The starting design was a 122-residue nanobody against bacterial small ribosomal subunit protein bS20. Its three CDRs and part of its framework lay across a mostly helical face, with CDR3 reaching an adjoining target loop.

Target: MANHKSAKKRAKQNLVRRQRNRSVKSTLKTLEKKLRAAKASGDDATMELMRQNQSALQKASQKGIIHKNTASRKISRLSKLVHA

Starting nanobody: EVQLLESGGGLVQPGGSLRLSCAASGFTEDDLVMSWVRQAPGKGPEWVSGIFFRDNFPYYADSVKGRFTISRDNSKNTLYLQMNSLRAEDTAVYYCAKYERSRRRRKLTIYRGQGTLVTVSS

Co-folded model of the target and the binder:
Amino acid sequence: MANHKSAKKRAKQNLVRRQRNRSVKSTLKTLEKKLRAAKASGDDATMELMRQNQSALQKASQKGIIHKNTASRKISRLSKLVHA
Amino acid sequence: EVQLLESGGGLVQPGGSLRLSCAASGFTEDDLVMSWVRQAPGKGPEWVSGIFFRDNFPYYADSVKGRFTISRDNSKNTLYLQMNSLRAEDTAVYYCAKYERSRRRRKLTIYRGQGTLVTVSS
């Protein structure tokens, strides 16, 4: 029946979407940890890691993976951290 | 040798505008970020805004977002801060800072100028 194939297709698409979202969120968490560690050690990669964090947060927001306000506040907090 | 010279500060009424300039002696491929930092009387430094050199992308502290605009003119080696809708709490000495990468030392080098005073008062 066509409805069974359509439901199976939708379930697979939802699983792939959920996995993508989890992967993006995990990447954001890793980037933040790297930035905080680089700042603490005065590493020359600090500002490049800040740029990567800002870009990844904005892209995740544009894809609807995180809310726009969440991305904006995180960018602001990380910016204050690296410039302290 | 890096030299940074801020200008454009002064006395302005609340709601007014000022444009700060920072003349820099050369930009290099090691330059990562330029920023504005301010220090109000009796308080510690507060980061205001920065701009990434690679993609010329500006970013702001929440306290100034929507009111201040950072920009640069590479042909003149100049960083700008357009400050609109000024408030009393914006009163501070404003410093220009440049962040450079030292790949040999694997350390971030920060240069700062002497600052320019902005006073927002009736």

Every structure and binding effect described here was computed, not measured. Numbering is sequential along each chain and follows no antibody scheme.

The first step swapped the binder's Ser35, in CDR1, to Thr. The serine only grazed target His83. What this did, basically, was boost predicted binding, and the variant became the current lead. Threonine also just grazed His83, while two hydrogen bonds disappeared, from binder Trp47 to His83 and from binder Leu108 to target Gly42. The contacts don't explain the gain.

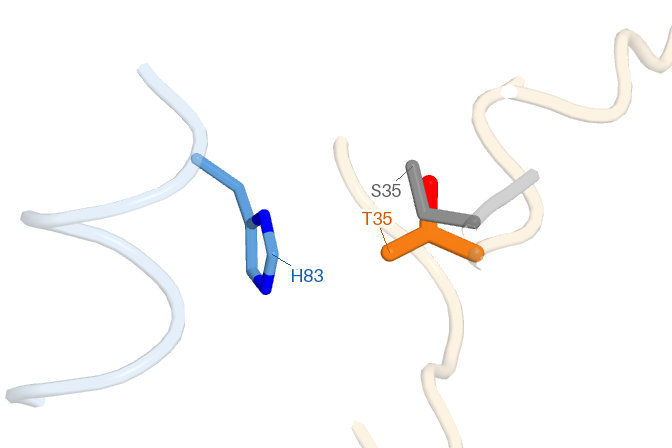
Ser35 to Thr beside target His83, with the old side chain gray, the new one orange and target residues blue. Each close-up shows one of several predicted models, with close polar atoms joined by dashes; a bond that most other predictions lack is treated as absent in the text.

Next came Arg54 to His in CDR2. The arginine formed a salt bridge with target Glu48 and rested against target Arg51 despite their like charges. The His variant was a weaker predicted binder than the current lead. Histidine found no lasting contact, and the binder also lost Asp55's salt bridge to Arg51 and Arg101's hydrogen bond to the target Asp44 backbone. Those losses apparently outweighed any relief from repulsion.

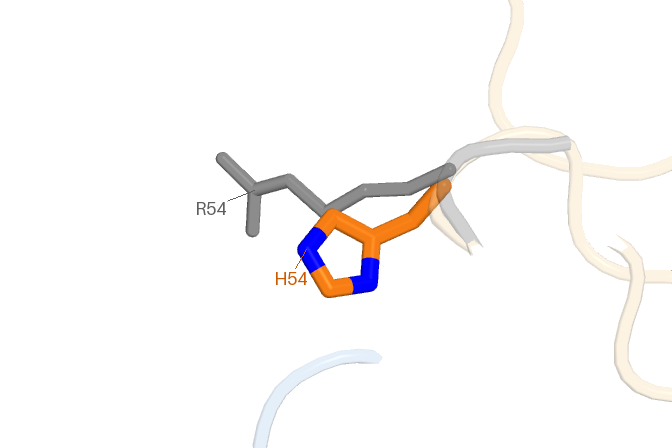
Arg54 to His, with the old binder laid onto the new pose and no target residue near enough to draw.

Tyr59 to Leu replaced a CDR2 ring that lay against target Ser79 and His83 and hydrogen-bonded to the latter. By the prediction, this probably left the nanobody binding far less tightly. No reliable pose emerged, plausibly because leucine offers neither the flat ring nor the hydroxyl.

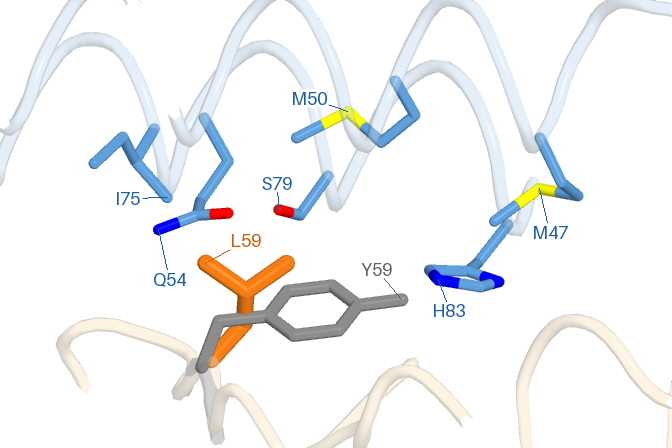
Tyr59 to Leu on the earlier pose, with target residues including Gln54, Ser79 and His83.

In CDR3, Tyr99 to Val changed a residue that touched target Met47 and His83 and also hydrogen-bonded to that histidine. With this swap, the modelled hold on the target loosened sharply. The complex could not be placed with confidence, and valine was likely too short to span the two target residues.

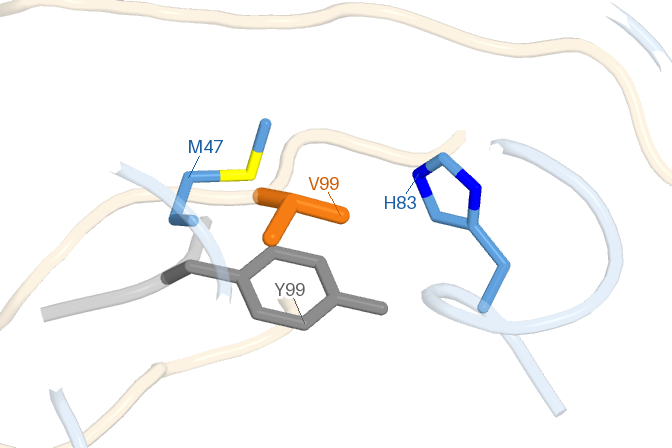
Tyr99 to Val, with target Met47 and His83.

Arg101 to Thr altered a CDR3 side chain that engaged target Asp44 through packing, a salt bridge and a hydrogen bond to its backbone. Once threonine was in, binding was expected to decrease relative to the current lead. It hardly reached Asp44, suggesting that this acidic spot suited a long, positive side chain.

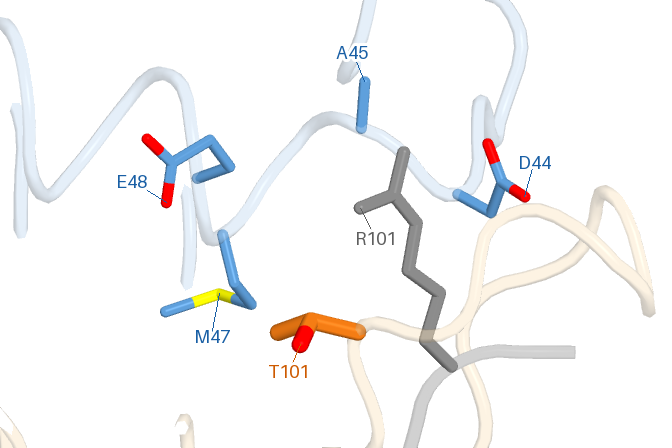
Arg101 to Thr, with target Asp44, Ala45, Met47 and Glu48.

Phe57 to Lys exchanged a CDR2 ring resting on target Gln54 and Gln58. What the swap did was greatly reduce predicted binding. There was no trustworthy pose to inspect, but a flexible, charged chain may have been a poor substitute for a flat surface against those glutamines.

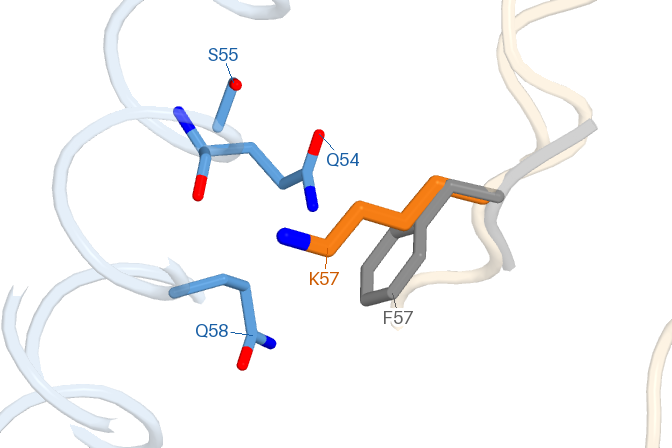
Phe57 to Lys on the earlier pose, with target Gln54, Ser55 and Gln58.

Ser102 to Tyr enlarged a CDR3 residue that only brushed target Asp44. This variant came out as a weaker binder than the current lead in the calculation. The ring made no consistent target contact, so the cause is unclear, though its bulk may have disturbed the loop.

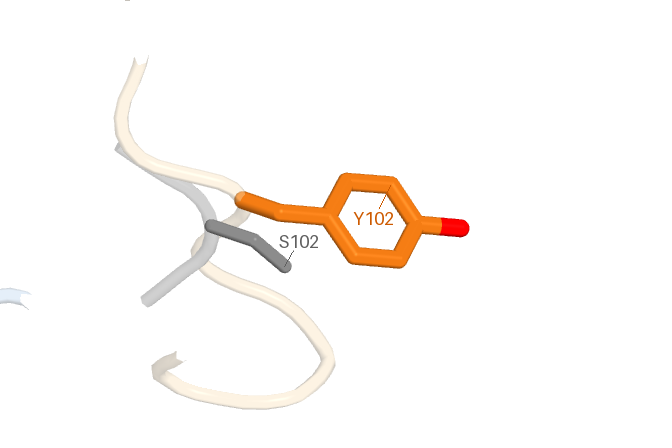
Ser102 to Tyr, with no target residue close enough to show.

Tyr99 to Arg put a long, positive side chain where the binder's ring met target Met47 and His83. In all likelihood, going by the model, it left binding much weaker. No dependable pose was found, which suggests that reach and hydrogen-bond donors could not stand in for the ring.

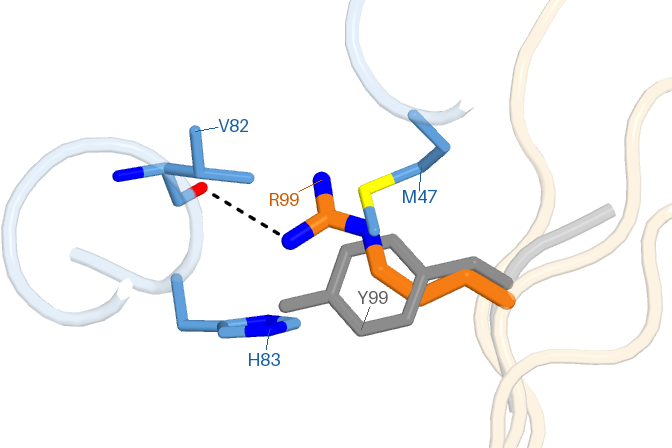
Tyr99 to Arg, with target Met47, Val82 and His83.

Tyr99 to Ser offered a small hydroxyl-bearing residue at that same contact with target Met47 and His83. With serine, the computed grip slackened greatly, and the pose was uncertain. A hydroxyl so near the backbone presumably could not reach where tyrosine's did.

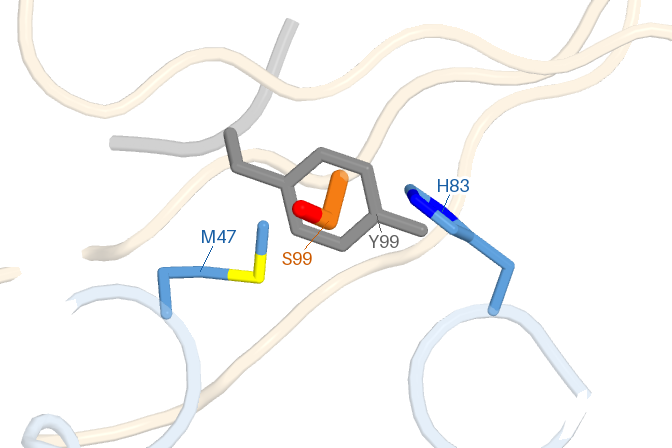
Tyr99 to Ser, with target Met47 and His83.

Arg101 to Asn placed a neutral amide at the binder's salt bridge to target Asp44. Once this swap was made, binding was expected to fall below that of the current lead. Like threonine, asparagine only skimmed Asp44, so polarity without length or charge seemed insufficient.

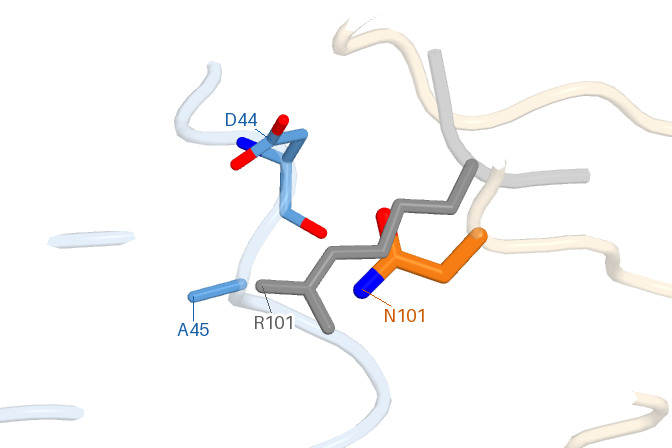
Arg101 to Asn, with target Asp44 and Ala45.

Tyr99 to Leu set a sizeable hydrophobic residue where the binder touched target Met47 and His83. Its basic effect was a large drop in predicted binding, with no convincing pose. Taken with valine, arginine and serine, it suggested that the site favored tyrosine's combination of ring and hydroxyl.

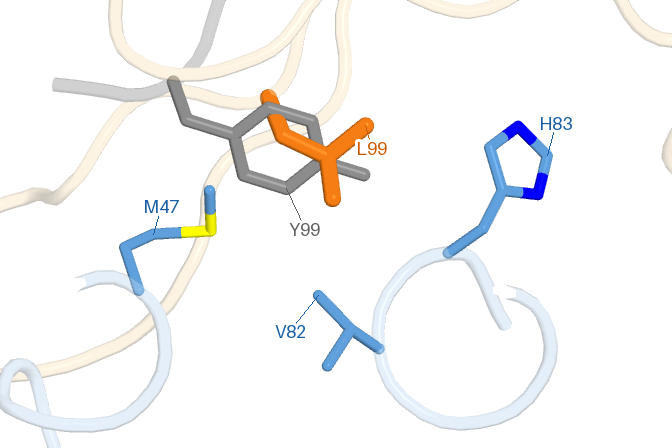
Tyr99 to Leu, with target Met47, Val82 and His83.

The next step was Leu32 to Thr in CDR1. The leucine had touched target Met47 in the starting design but had no stable contact in the current lead. The Thr variant was a stronger predicted binder and took over as the current lead, keeping Thr35. Threonine made no stable contact either, although binder Tyr59 picked up packing against target Gln54. The benefit may have been indirect, through the seating of the loops.

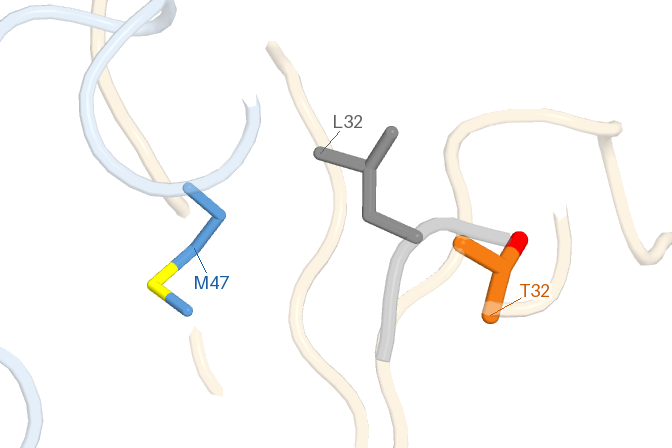
Leu32 to Thr, with target Met47.

Phe52 to Arg changed a CDR2 ring that pressed against target Met50 and Arg51. Probably, as modelled, this left the nanobody binding far more loosely. No pose could be trusted, but the swap likely gave up hydrophobic packing while bringing a positive charge near Arg51.

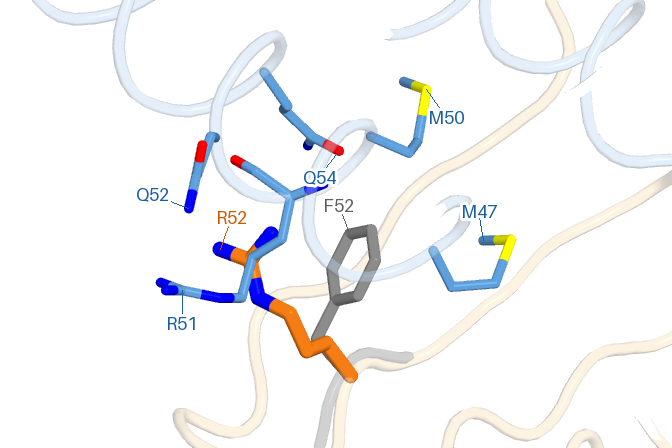
Phe52 to Arg on the earlier pose, with target residues including Met47, Met50 and Arg51.

Phe52 to Asn tried a small, neutral side chain at the same contact with target Met50 and Arg51. With asparagine, the predicted hold loosened severely, again without a reliable pose. Repulsion could not explain both results, so loss of the large nonpolar ring was the likelier shared cause.

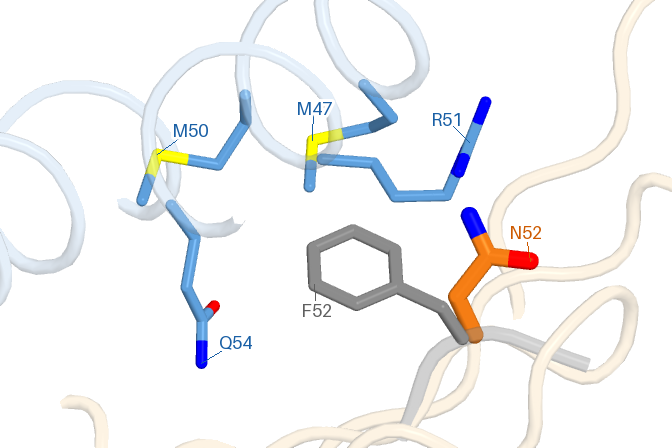
Phe52 to Asn on the earlier pose, with target Met47, Met50, Arg51 and Gln54.

Leu108 to His replaced a CDR3 residue leaning on target Met47. Once histidine was in, binding was expected to stay about level, and the current lead kept its leucine. Histidine touched target Asp44, Thr46 and Met47 and hydrogen-bonded to the Asp44 backbone. Binder Phe52, Pro58 and Lys65 gained contacts too, but binder Arg54 lost its salt bridge to target Glu48 and binder Tyr99 its packing against Met47. The changes seemed to cancel.

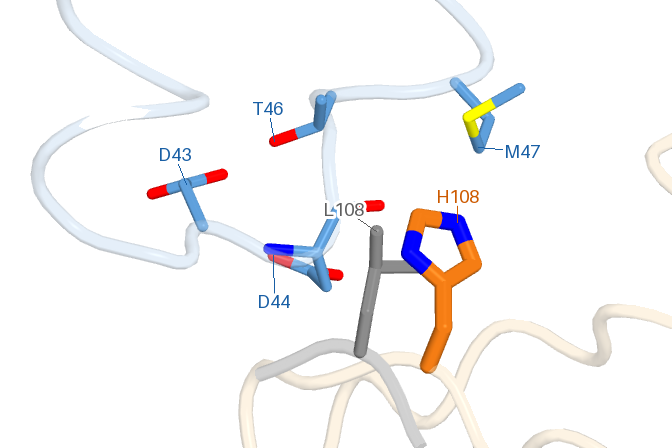
Leu108 to His, with target Asp43, Asp44, Thr46 and Met47.

Pro58 to Thr changed a CDR2 residue in glancing contact with target Gln54. What this did was raise predicted binding, and the swap joined Thr32 and Thr35 in the current lead. Threonine itself had no persistent target contact, but binder Phe52 gained packing against target Met47 and Gln54, and binder Phe57 against target Arg51. Binder Arg54 no longer crowded the like-charged Arg51, while binder Tyr59 lost touch with Gln54. Removing proline's constraint may have let the loop seat its phenylalanines better.

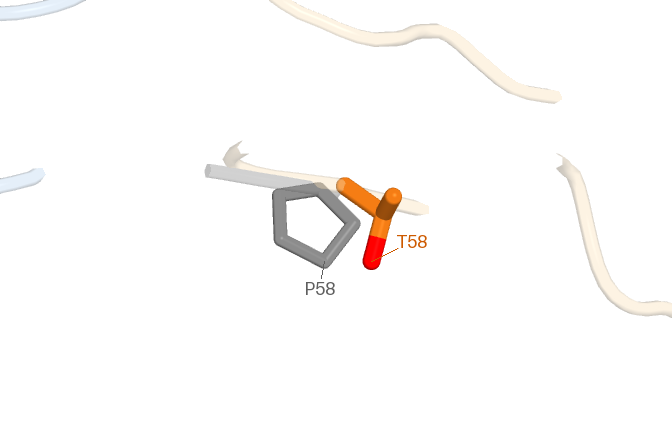
Pro58 to Thr, with no target residue within drawing range.

Arg106 to Pro altered a CDR3 residue whose backbone hydrogen-bonded to that of target Asp44. The Pro variant was a far weaker predicted binder than the current lead and had no well-defined pose. Proline lacks a backbone NH and restricts the chain's shape, either of which could have broken that pairing.

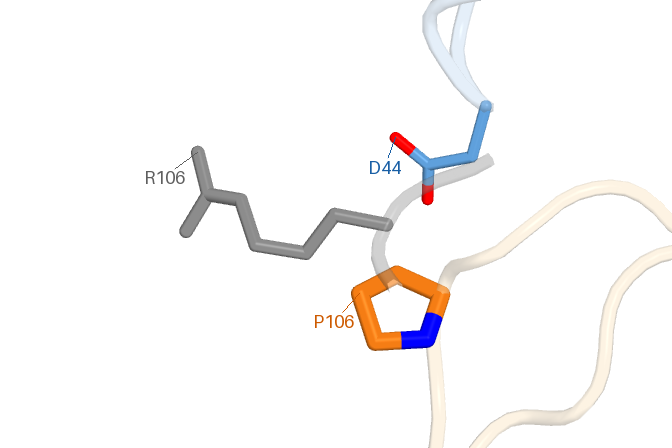
Arg106 to Pro on the earlier pose, with target Asp44.

Val33 to Phe enlarged a CDR1 side chain that sat against target Met47. According to the prediction, this probably left the target bound much less tightly. No credible pose resulted, perhaps because the ring overfilled a space that fitted valine.

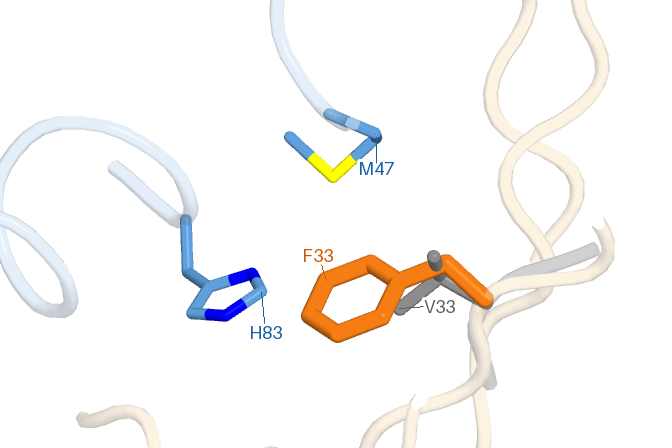
Val33 to Phe, with target Met47 and His83.

Tyr59 to Met put a flexible chain in place of the binder ring that touched target Ser79 and hydrogen-bonded to target His83. With methionine, the computed hold weakened greatly and the pose was unresolved. As with leucine, hydrophobic bulk alone apparently could not replace tyrosine.

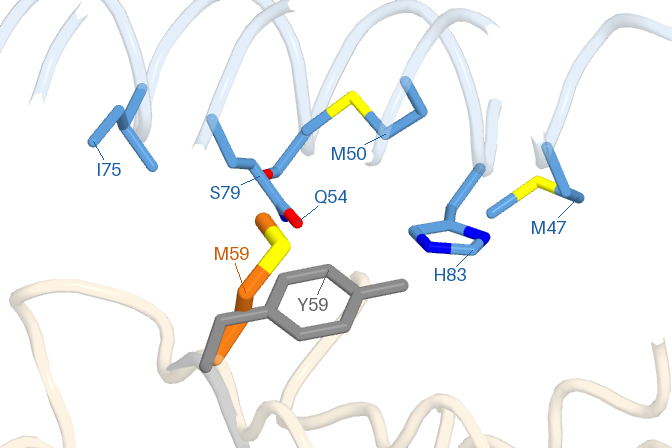
Tyr59 to Met on the earlier pose, with target residues including Gln54, Ser79 and His83.

The best design of the series combined Leu32 to Thr, Ser35 to Thr and Pro58 to Thr. It was predicted to bind far better than the start, with a confidently modelled interface.

Final nanobody: EVQLLESGGGLVQPGGSLRLSCAASGFTEDDTVMTWVRQAPGKGPEWVSGIFFRDNFTYYADSVKGRFTISRDNSKNTLYLQMNSLRAEDTAVYYCAKYERSRRRRKLTIYRGQGTLVTVSS

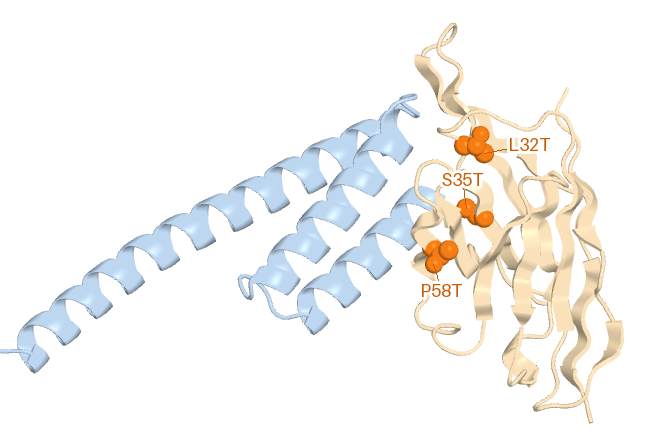
The whole final complex, with the target pale blue, the binder pale orange and side chains that differ from the start as orange spheres.

Against this target's helices, the predictions favored aromatic side chains. Binder Tyr59 and Tyr99 each packed against and hydrogen-bonded to target His83, binder Phe52 covered target Met47, Met50, Arg51 and Gln54, and binder Phe57 lay along target Arg51, Gln54 and Gln58. Every replacement tried at those positions was heavily disfavored, although none was another aromatic. Beside target Met47, binder position 33 suited compact valine, while 108 accepted leucine or histidine.

At the target's acidic patch, the predictions favored a long, positive side chain at binder position 101, where arginine finally bridged target Asp44 and Glu48. They also favored keeping binder Arg54, and a CDR3 backbone able to pair with the target loop. Threonine was preferred at binder positions 32, 35 and 58, despite little or no direct contact. The things to avoid on the binder, by these predictions, were removing the interface rings, shortening and neutralizing Arg101, adding a bulky ring at 33 or 102, and placing proline at 106.